# Mutating a nanobody against a bacterial aldolase

The target was 2,4-dihydroxyhept-2-ene-1,7-dioic acid aldolase from Alphaproteobacteria.

Target sequence: MTLTAHVPTGHASRYLQQLCKHWGHKFETDFDAQQGRIALPMGAVRMTAAPEALTVTIEPKGDADVEQFKQVVVAHLDRFAFREGPLTFDWQ

Starting nanobody (VHH), numbered sequentially along the chain: QLQLVESGGGLVQAGGSMRLSCAASRNIISYVMGWHRQAPGKQRELVAKIDGDRTGYADSVKGRFTISRDNTKNTVYLQMNSLKVEDTAVYYCAAYDFEKSYLYWGQGTQVTVSS

Here is the predicted structure of the unmutated complex.
């Protein structure tokens, strides 16, 4: 099962790289300025950066608390986005 | 394990005000504290956050809601003014431990805004 959010922002690549760098200290990550992935205990996170949006996909493990997983990702990205305020996540 | 307990919810008429409180079971100075809400049939959304002295608000509540904290009382507040029917939701207190990458949640408190 995967869930995807489109996140309108002009700073998608910055947030992608910040998140991957932050979690890369603890977890397996692979990223560049446009694409990233992180293997968390709760499941996989994948991101794609476009000029006006960040796309975030999560793949929860079968027993993961999906709402917790979503909101942990939101909380991390929102902390990086403090200058533009809370980002909008429309999960599908 | 950090426990969060919300209080202050209830019924209020549109245009009115309400203050929510969130009591934490221990010191909250190192957490990013926030209020989320979830209306029936909708996704849970971040409404307000406070990280040290920095605050942030969802566009839908900006100018009407104010988050604050009292670290000596381990308590976070949400002052809600000019309430609208659309603000009707269960409001959850949340604490984000950035170092552990973990969110703690309260049980929620119902806010109902009647016209």
């Amino acid at each position: 099962m995967t869930l995807t959010a489109h996140v309108p922002t002009g700073h998608a690549s910055r947030y992608l790289q910040q998140l991957c760098k932050h979690w890369g200290h603890k977890f397996e990550t692979d990223f560049d300025a446009q694409q990233g992935r992180i293997a968390l205990p709760m499941g996989a996170v994948r991101m794609t950066a476009a000029p006006e949006a960040l796309t975030v996909t999560i793949e929860p493990k079968g027993d993961a608390d999906v709402e917790q997983f979503k909101q942990v990702v939101v909380a991390h990205l929102d902390r990086f986005a403090f200058r533009e305020g809370p980002l909008t996540f429309d999960w599908q | 394990q950090l426990q969060l307990v919300e209080s202050g919810g209830g019924l209020v008429q549109a245009g009115g005000s309400m203050r929510l409180s969130c009591a934490a079971s221990r010191n909250i100075i190192s957490y990013v504290m926030g209020w989320h809400r979830q209306a029936p049939g909708k996704q849970r959304e971040l409404v307000a956050k406070i990280d040290g002295d920095r605050t942030g608000y969802a566009d839908s509540v900006k100018g009407r809601f104010t988050i604050s904290r009292d670290n000596t009382k381990n308590t976070v507040y949400l002052q809600m003014n000019s309430l609208k029917v659309e603000d009707t939701a269960v409001y959850y207190c949340a604490a984000y431990d950035f170092e552990k990458s973990y969110l703690y949640w309260g049980q929620g408190t119902q806010v109902t805004v009647s016209s």

Nothing was measured at the bench: every structure and outcome was a computed prediction.

## 1. F98R and L103V

The first candidate combined F98R and L103V in the binder's CDR3, and the calculation strongly disfavored it. In the starting design, which remained the parent, F98 lay against target H22, H76, R79 and F80, while L103 rested on target Q71 and V72. The candidate had no reliable pose, and the effects of its two mutations could not be separated.

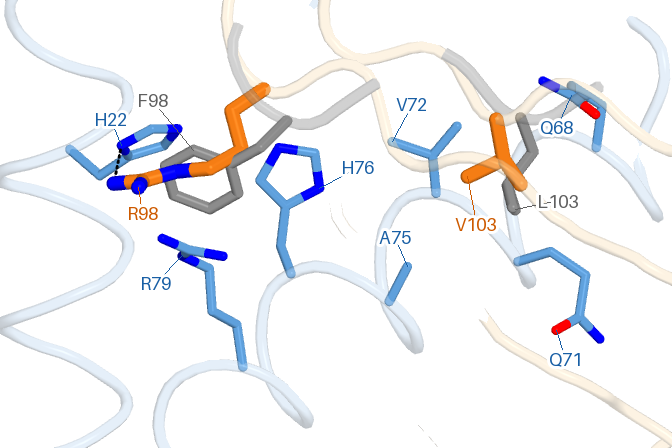
F98R and L103V, with old side chains in gray, new ones in orange, and target H22, Q68, Q71, V72, A75, H76 and R79 in blue. These views use one predicted model apiece and draw its polar contacts as dashes; only those that persist from model to model count as bonds in the text.

## 2. G56L and Y102F

G56L in CDR2 and Y102F in CDR3 were together disfavored, and neither was kept. Both sites were peripheral: G56 grazed target P86, and Y102 brushed target Q68 and V72. The candidate could not be placed with confidence, and such light contacts did not explain the loss.

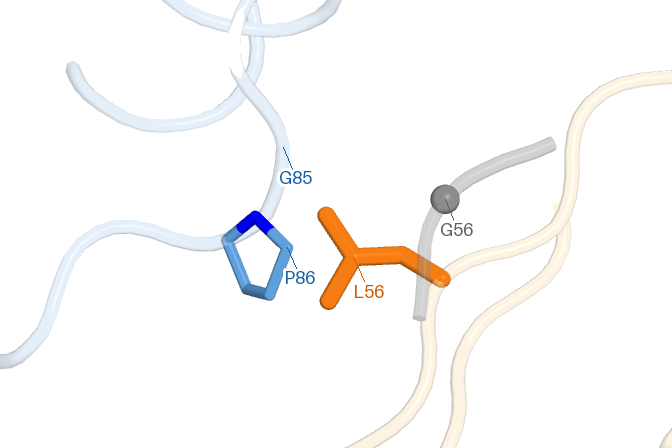
G56L beside target G85 and P86.

## 3. L103S

On its own, L103S was strongly disfavored. The parent's leucine covered target Q71 and V72, and its backbone formed a hydrogen bond with target Q68. No dependable pose emerged with serine, whose short, polar side chain probably could not replace that nonpolar packing.

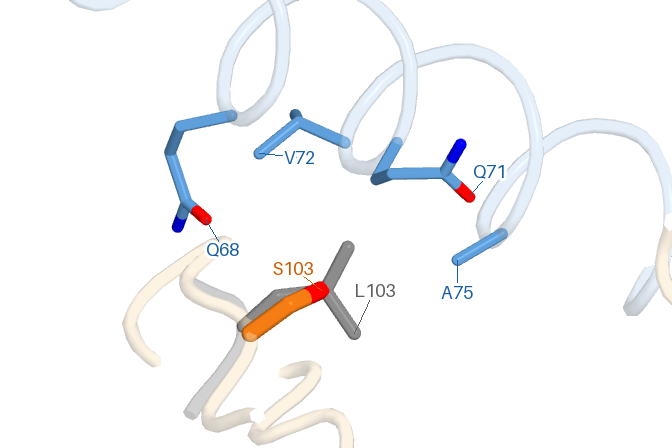
L103S with target Q68, Q71, V72 and A75.

## 4. L103K

The calculation also weighed heavily against L103K, and leucine stayed. Lysine has the length that serine lacks, yet the binder's placement was again uncertain. Its charged tip may have been a poor match for the helical surface around target V72.

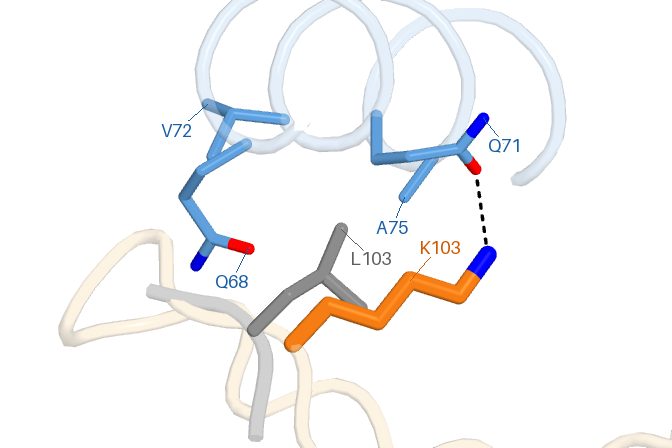
L103K facing target Q68, Q71, V72 and A75.

## 5. S101F

The CDR3 mutation S101F was disfavored and dropped. Serine had nestled against target W23 and formed a hydrogen bond with it. Phenylalanine removed the hydroxyl and added considerable bulk; either could have mattered, but there was no trustworthy pose to distinguish them.

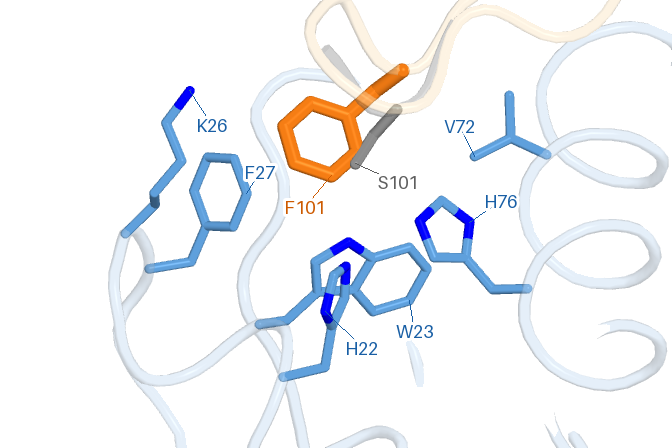
S101F among target H22, W23, K26, F27, V72 and H76.

## 6. G56S and L103F

Pairing G56S with L103F gave a disfavored candidate, so the parent stood. Locally, contact grew: S56 met target P86, while F103 kept leucine's contacts and reached target A75. Elsewhere, binder L46 left target P86, binder K49 lost its hydrogen bond to the backbone of target D78, and binder F98 parted from target F80. The larger ring may have shifted the binder, although this pair could not establish that.

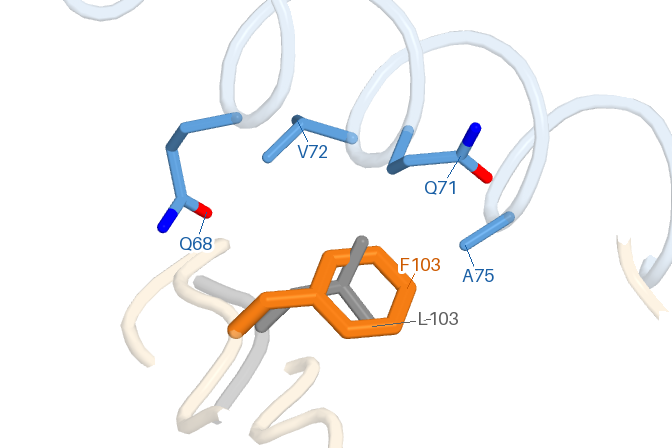
L103F against target Q68, Q71, V72 and A75.

## 7. R54K

R54K in CDR2 was essentially neutral in the calculation and was not adopted. Lysine leaned on target F82 as arginine had, consistent with an exchange between two long, positively charged side chains.

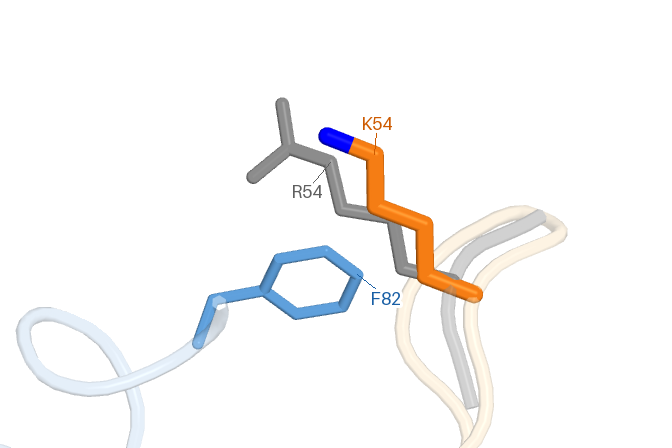
R54K next to target F82.

## 8. Y96L

The calculation favored Y96L in CDR3, and this candidate became the parent. Tyrosine had touched target V72, A75 and H76, with a hydrogen bond to H76; leucine touched only A75. However, binder F98 gained a backbone hydrogen bond to target H22, and binder L103 now reached target A75. The smaller side chain may have allowed the rest of the loop to settle more closely.

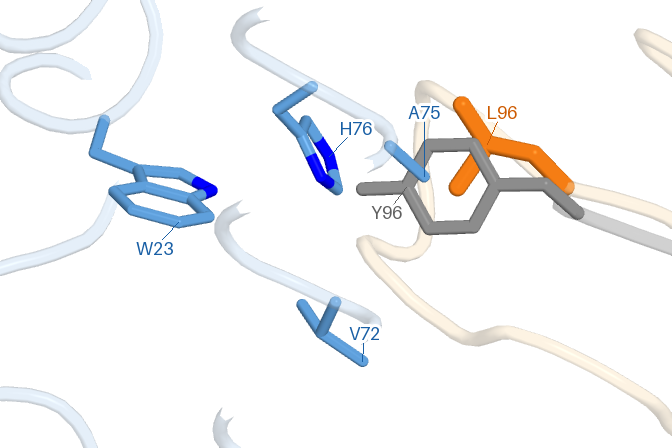
Y96L with target W23, V72, A75 and H76.

## 9. F98E

Against the new parent, F98E was disfavored and set aside. Glutamate contacted target H22, hydrogen-bonded to it and formed a salt bridge with target R79, while binder Y102 gained contact with target Q68. The ring's packing against target H76, R79 and F80 was gone, however. Charge pairing apparently did not compensate for a broad aromatic surface.

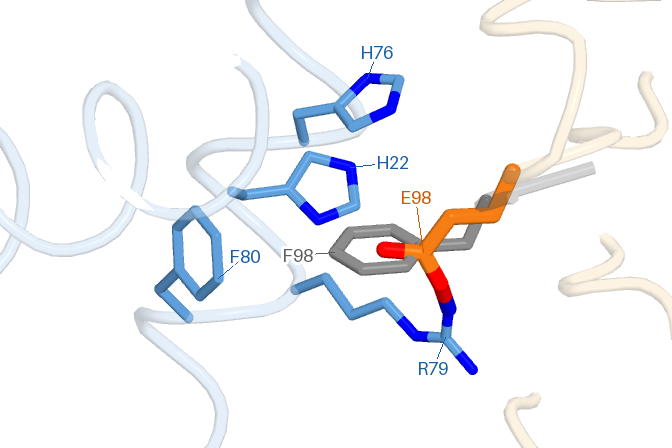
F98E amid target H22, H76, R79 and F80.

## 10. R54L

R54L was neither favored nor disfavored, leaving the parent unchanged. Arginine had rested on target F82 but also lay near the like charge of target R79; leucine made no consistent contact. Relief of repulsion may have offset the lost packing.

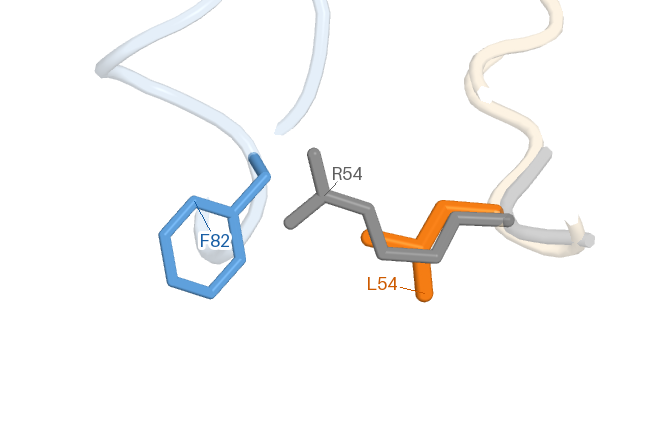
R54L near target F82.

## 11. G56S

Introduced alone, G56S was favored by the calculation and carried forward. Glycine had only skimmed target F82 and P86, whereas serine sat against P86, plausibly filling a small gap. This cast suspicion on L103F in the sixth candidate, although the parent had since changed.

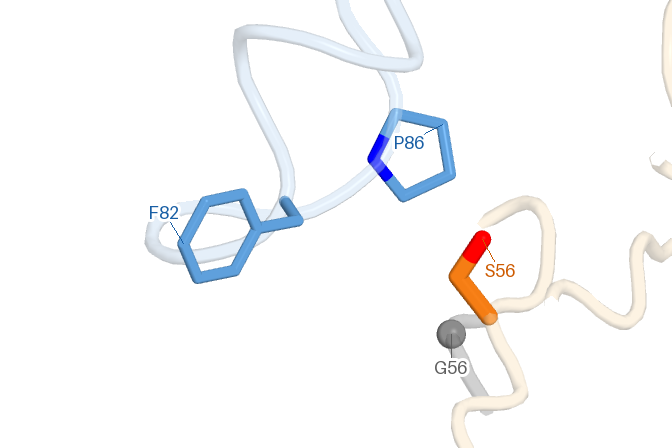
G56S alongside target F82 and P86.

## 12. K49H and R54Y

The CDR2 mutations K49H and R54Y were jointly favored, and both entered the parent. Histidine traded lysine's hydrogen bond to the backbone of target D78 for packing against D78 and F82, while tyrosine maintained contact with target F82.

Nearby, binder L46 reached target D78, binder D51 reached target F82, and binder S56 exchanged its contact with target P86 for a hydrogen bond to the F82 backbone. Binder R44 lost a backbone hydrogen bond to target Q71. Fuller enclosure of F82 may have explained the gain, but neither mutation could be credited alone.

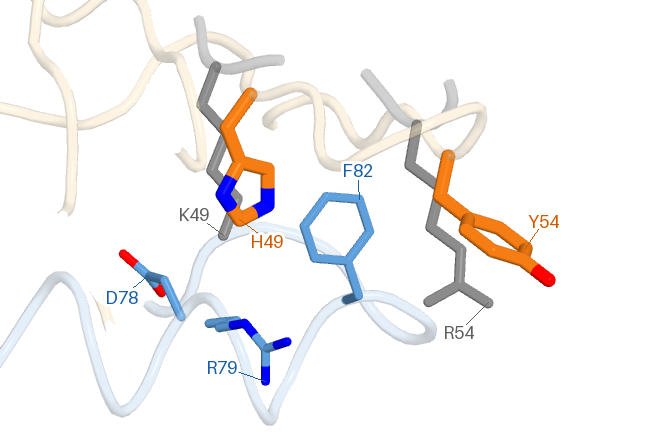
K49H and R54Y with target D78, R79 and F82.

## 13. Y57K

The calculation was largely indifferent to Y57K in CDR2, and tyrosine was retained. Both side chains made only glancing contact with target G85 and P86, suggesting that little depended on this position.

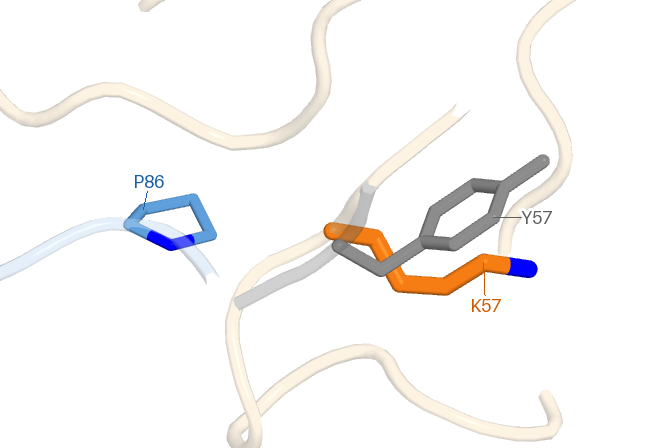
Y57K near target P86.

## 14. L103W

L103W proved strongly disfavored and was discarded. Leucine had fitted against target Q71, V72 and A75, whereas the tryptophan candidate had no well-defined pose. Taken with serine and lysine, this suggested that the site required the appropriate size and shape as well as hydrophobicity.

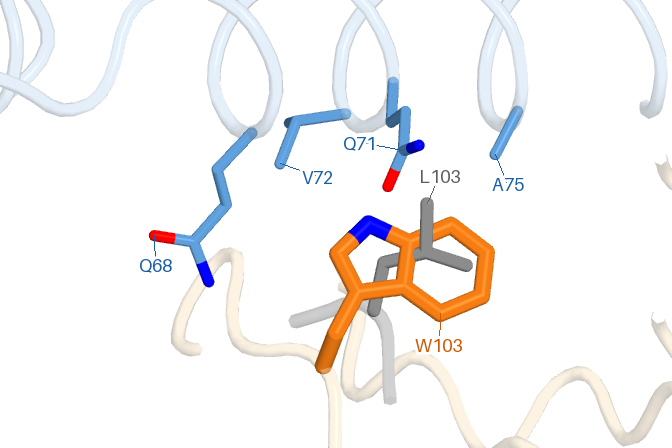
L103W beside target Q68, Q71, V72 and A75.

## 15. V32D and L103Y

A candidate carrying V32D in CDR1 and L103Y was heavily disfavored, and the parent was kept. V32 had touched target R79, and L103 had occupied its patch on the target helix. Aspartate could in principle pair with R79, but no reliable pose was available to show this. Another bulky ring at 103 was a plausible cause, although V32D may have contributed.

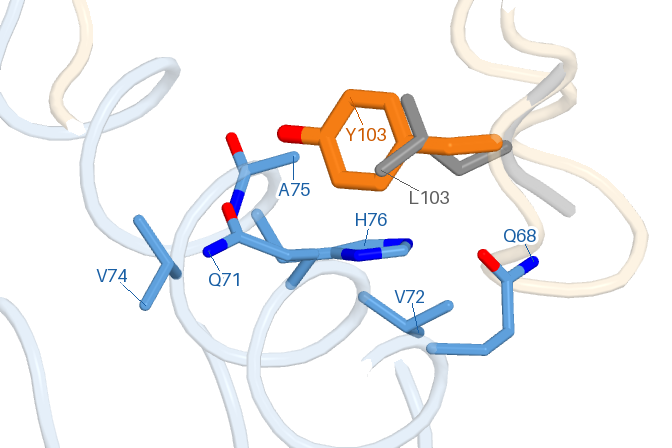
L103Y, laid onto the parent's pose, with target Q68, Q71, V72, V74, A75 and H76.

## 16. Y57D and F98W

Together, Y57D and F98W were favored by the calculation, and both were adopted. D57 scarcely reached target P86, while W98 preserved the packing against target H22, H76, R79 and F80. The backbone hydrogen bond from binder position 98 to target H22 disappeared, as did the bond from binder S56 to target F82, while binder R44 regained its bond to target Q71. The larger ring may have covered its site more fully, but the contacts did not settle this, and neither mutation was tested alone.

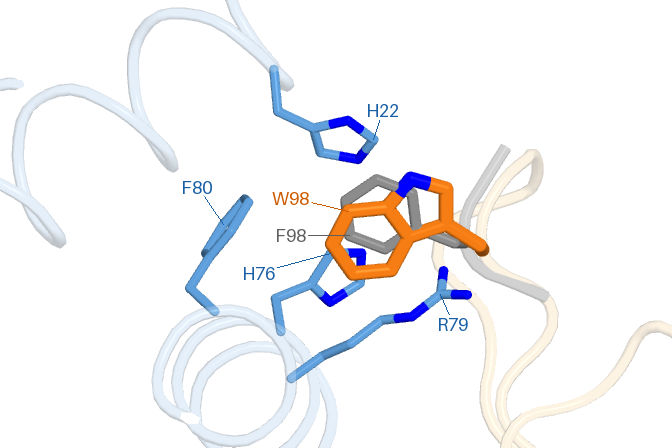
F98W among target H22, H76, R79 and F80.

## The resulting design

The sixteenth candidate was the best overall, and the calculation strongly favored it over the starting nanobody. It carried K49H, R54Y, G56S, Y57D, Y96L and F98W, and its interface was predicted with confidence.

Final sequence: QLQLVESGGGLVQAGGSMRLSCAASRNIISYVMGWHRQAPGKQRELVAHIDGDYTSDADSVKGRFTISRDNTKNTVYLQMNSLKVEDTAVYYCAALDWEKSYLYWGQGTQVTVSS

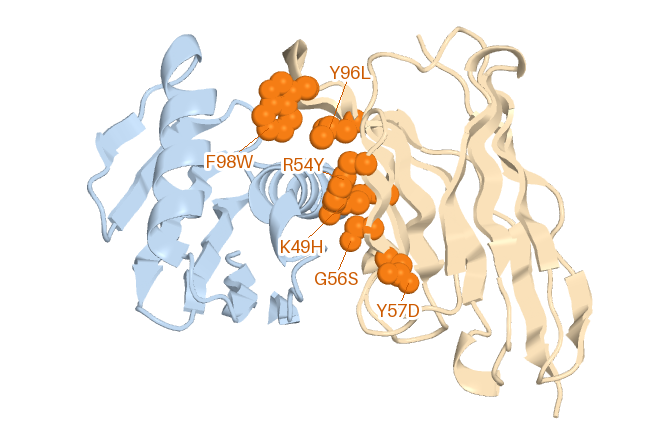
The whole final complex, with the target in pale blue, the binder in pale orange and side chains that differ from the start as orange spheres.

## What the target asked of a binder

In CDR3, the predictions favored nonpolar side chains matched in size to the target's helices. Binder position 98 suited an aromatic ring against target H22, H76, R79 and F80. Leucine was preferred at 103, against target Q71, V72 and A75, and it outperformed tyrosine at 96. At 101, small, hydrogen-bonding serine suited target W23.

In CDR2, the predictions favored H49 and Y54 as a pair around target D78 and F82, with serine at 56; position 57 appeared tolerant. Other modelled contacts were never tested in isolation: binder V32 and D51 met target R79, the latter through a salt bridge, and the backbone of binder E99 bonded to target K26. The framework also took part, with Q43 on target W91, R44 paired with target E67, L46 on target D78 and P86, and W105 on target Q68 and Q71.

The predictions argued against small polar, charged or bulky aromatic replacements at 103, a charge in place of the ring at 98, and a large ring at 101. They favored the fit of the whole interface over any single added hydrogen bond or salt bridge.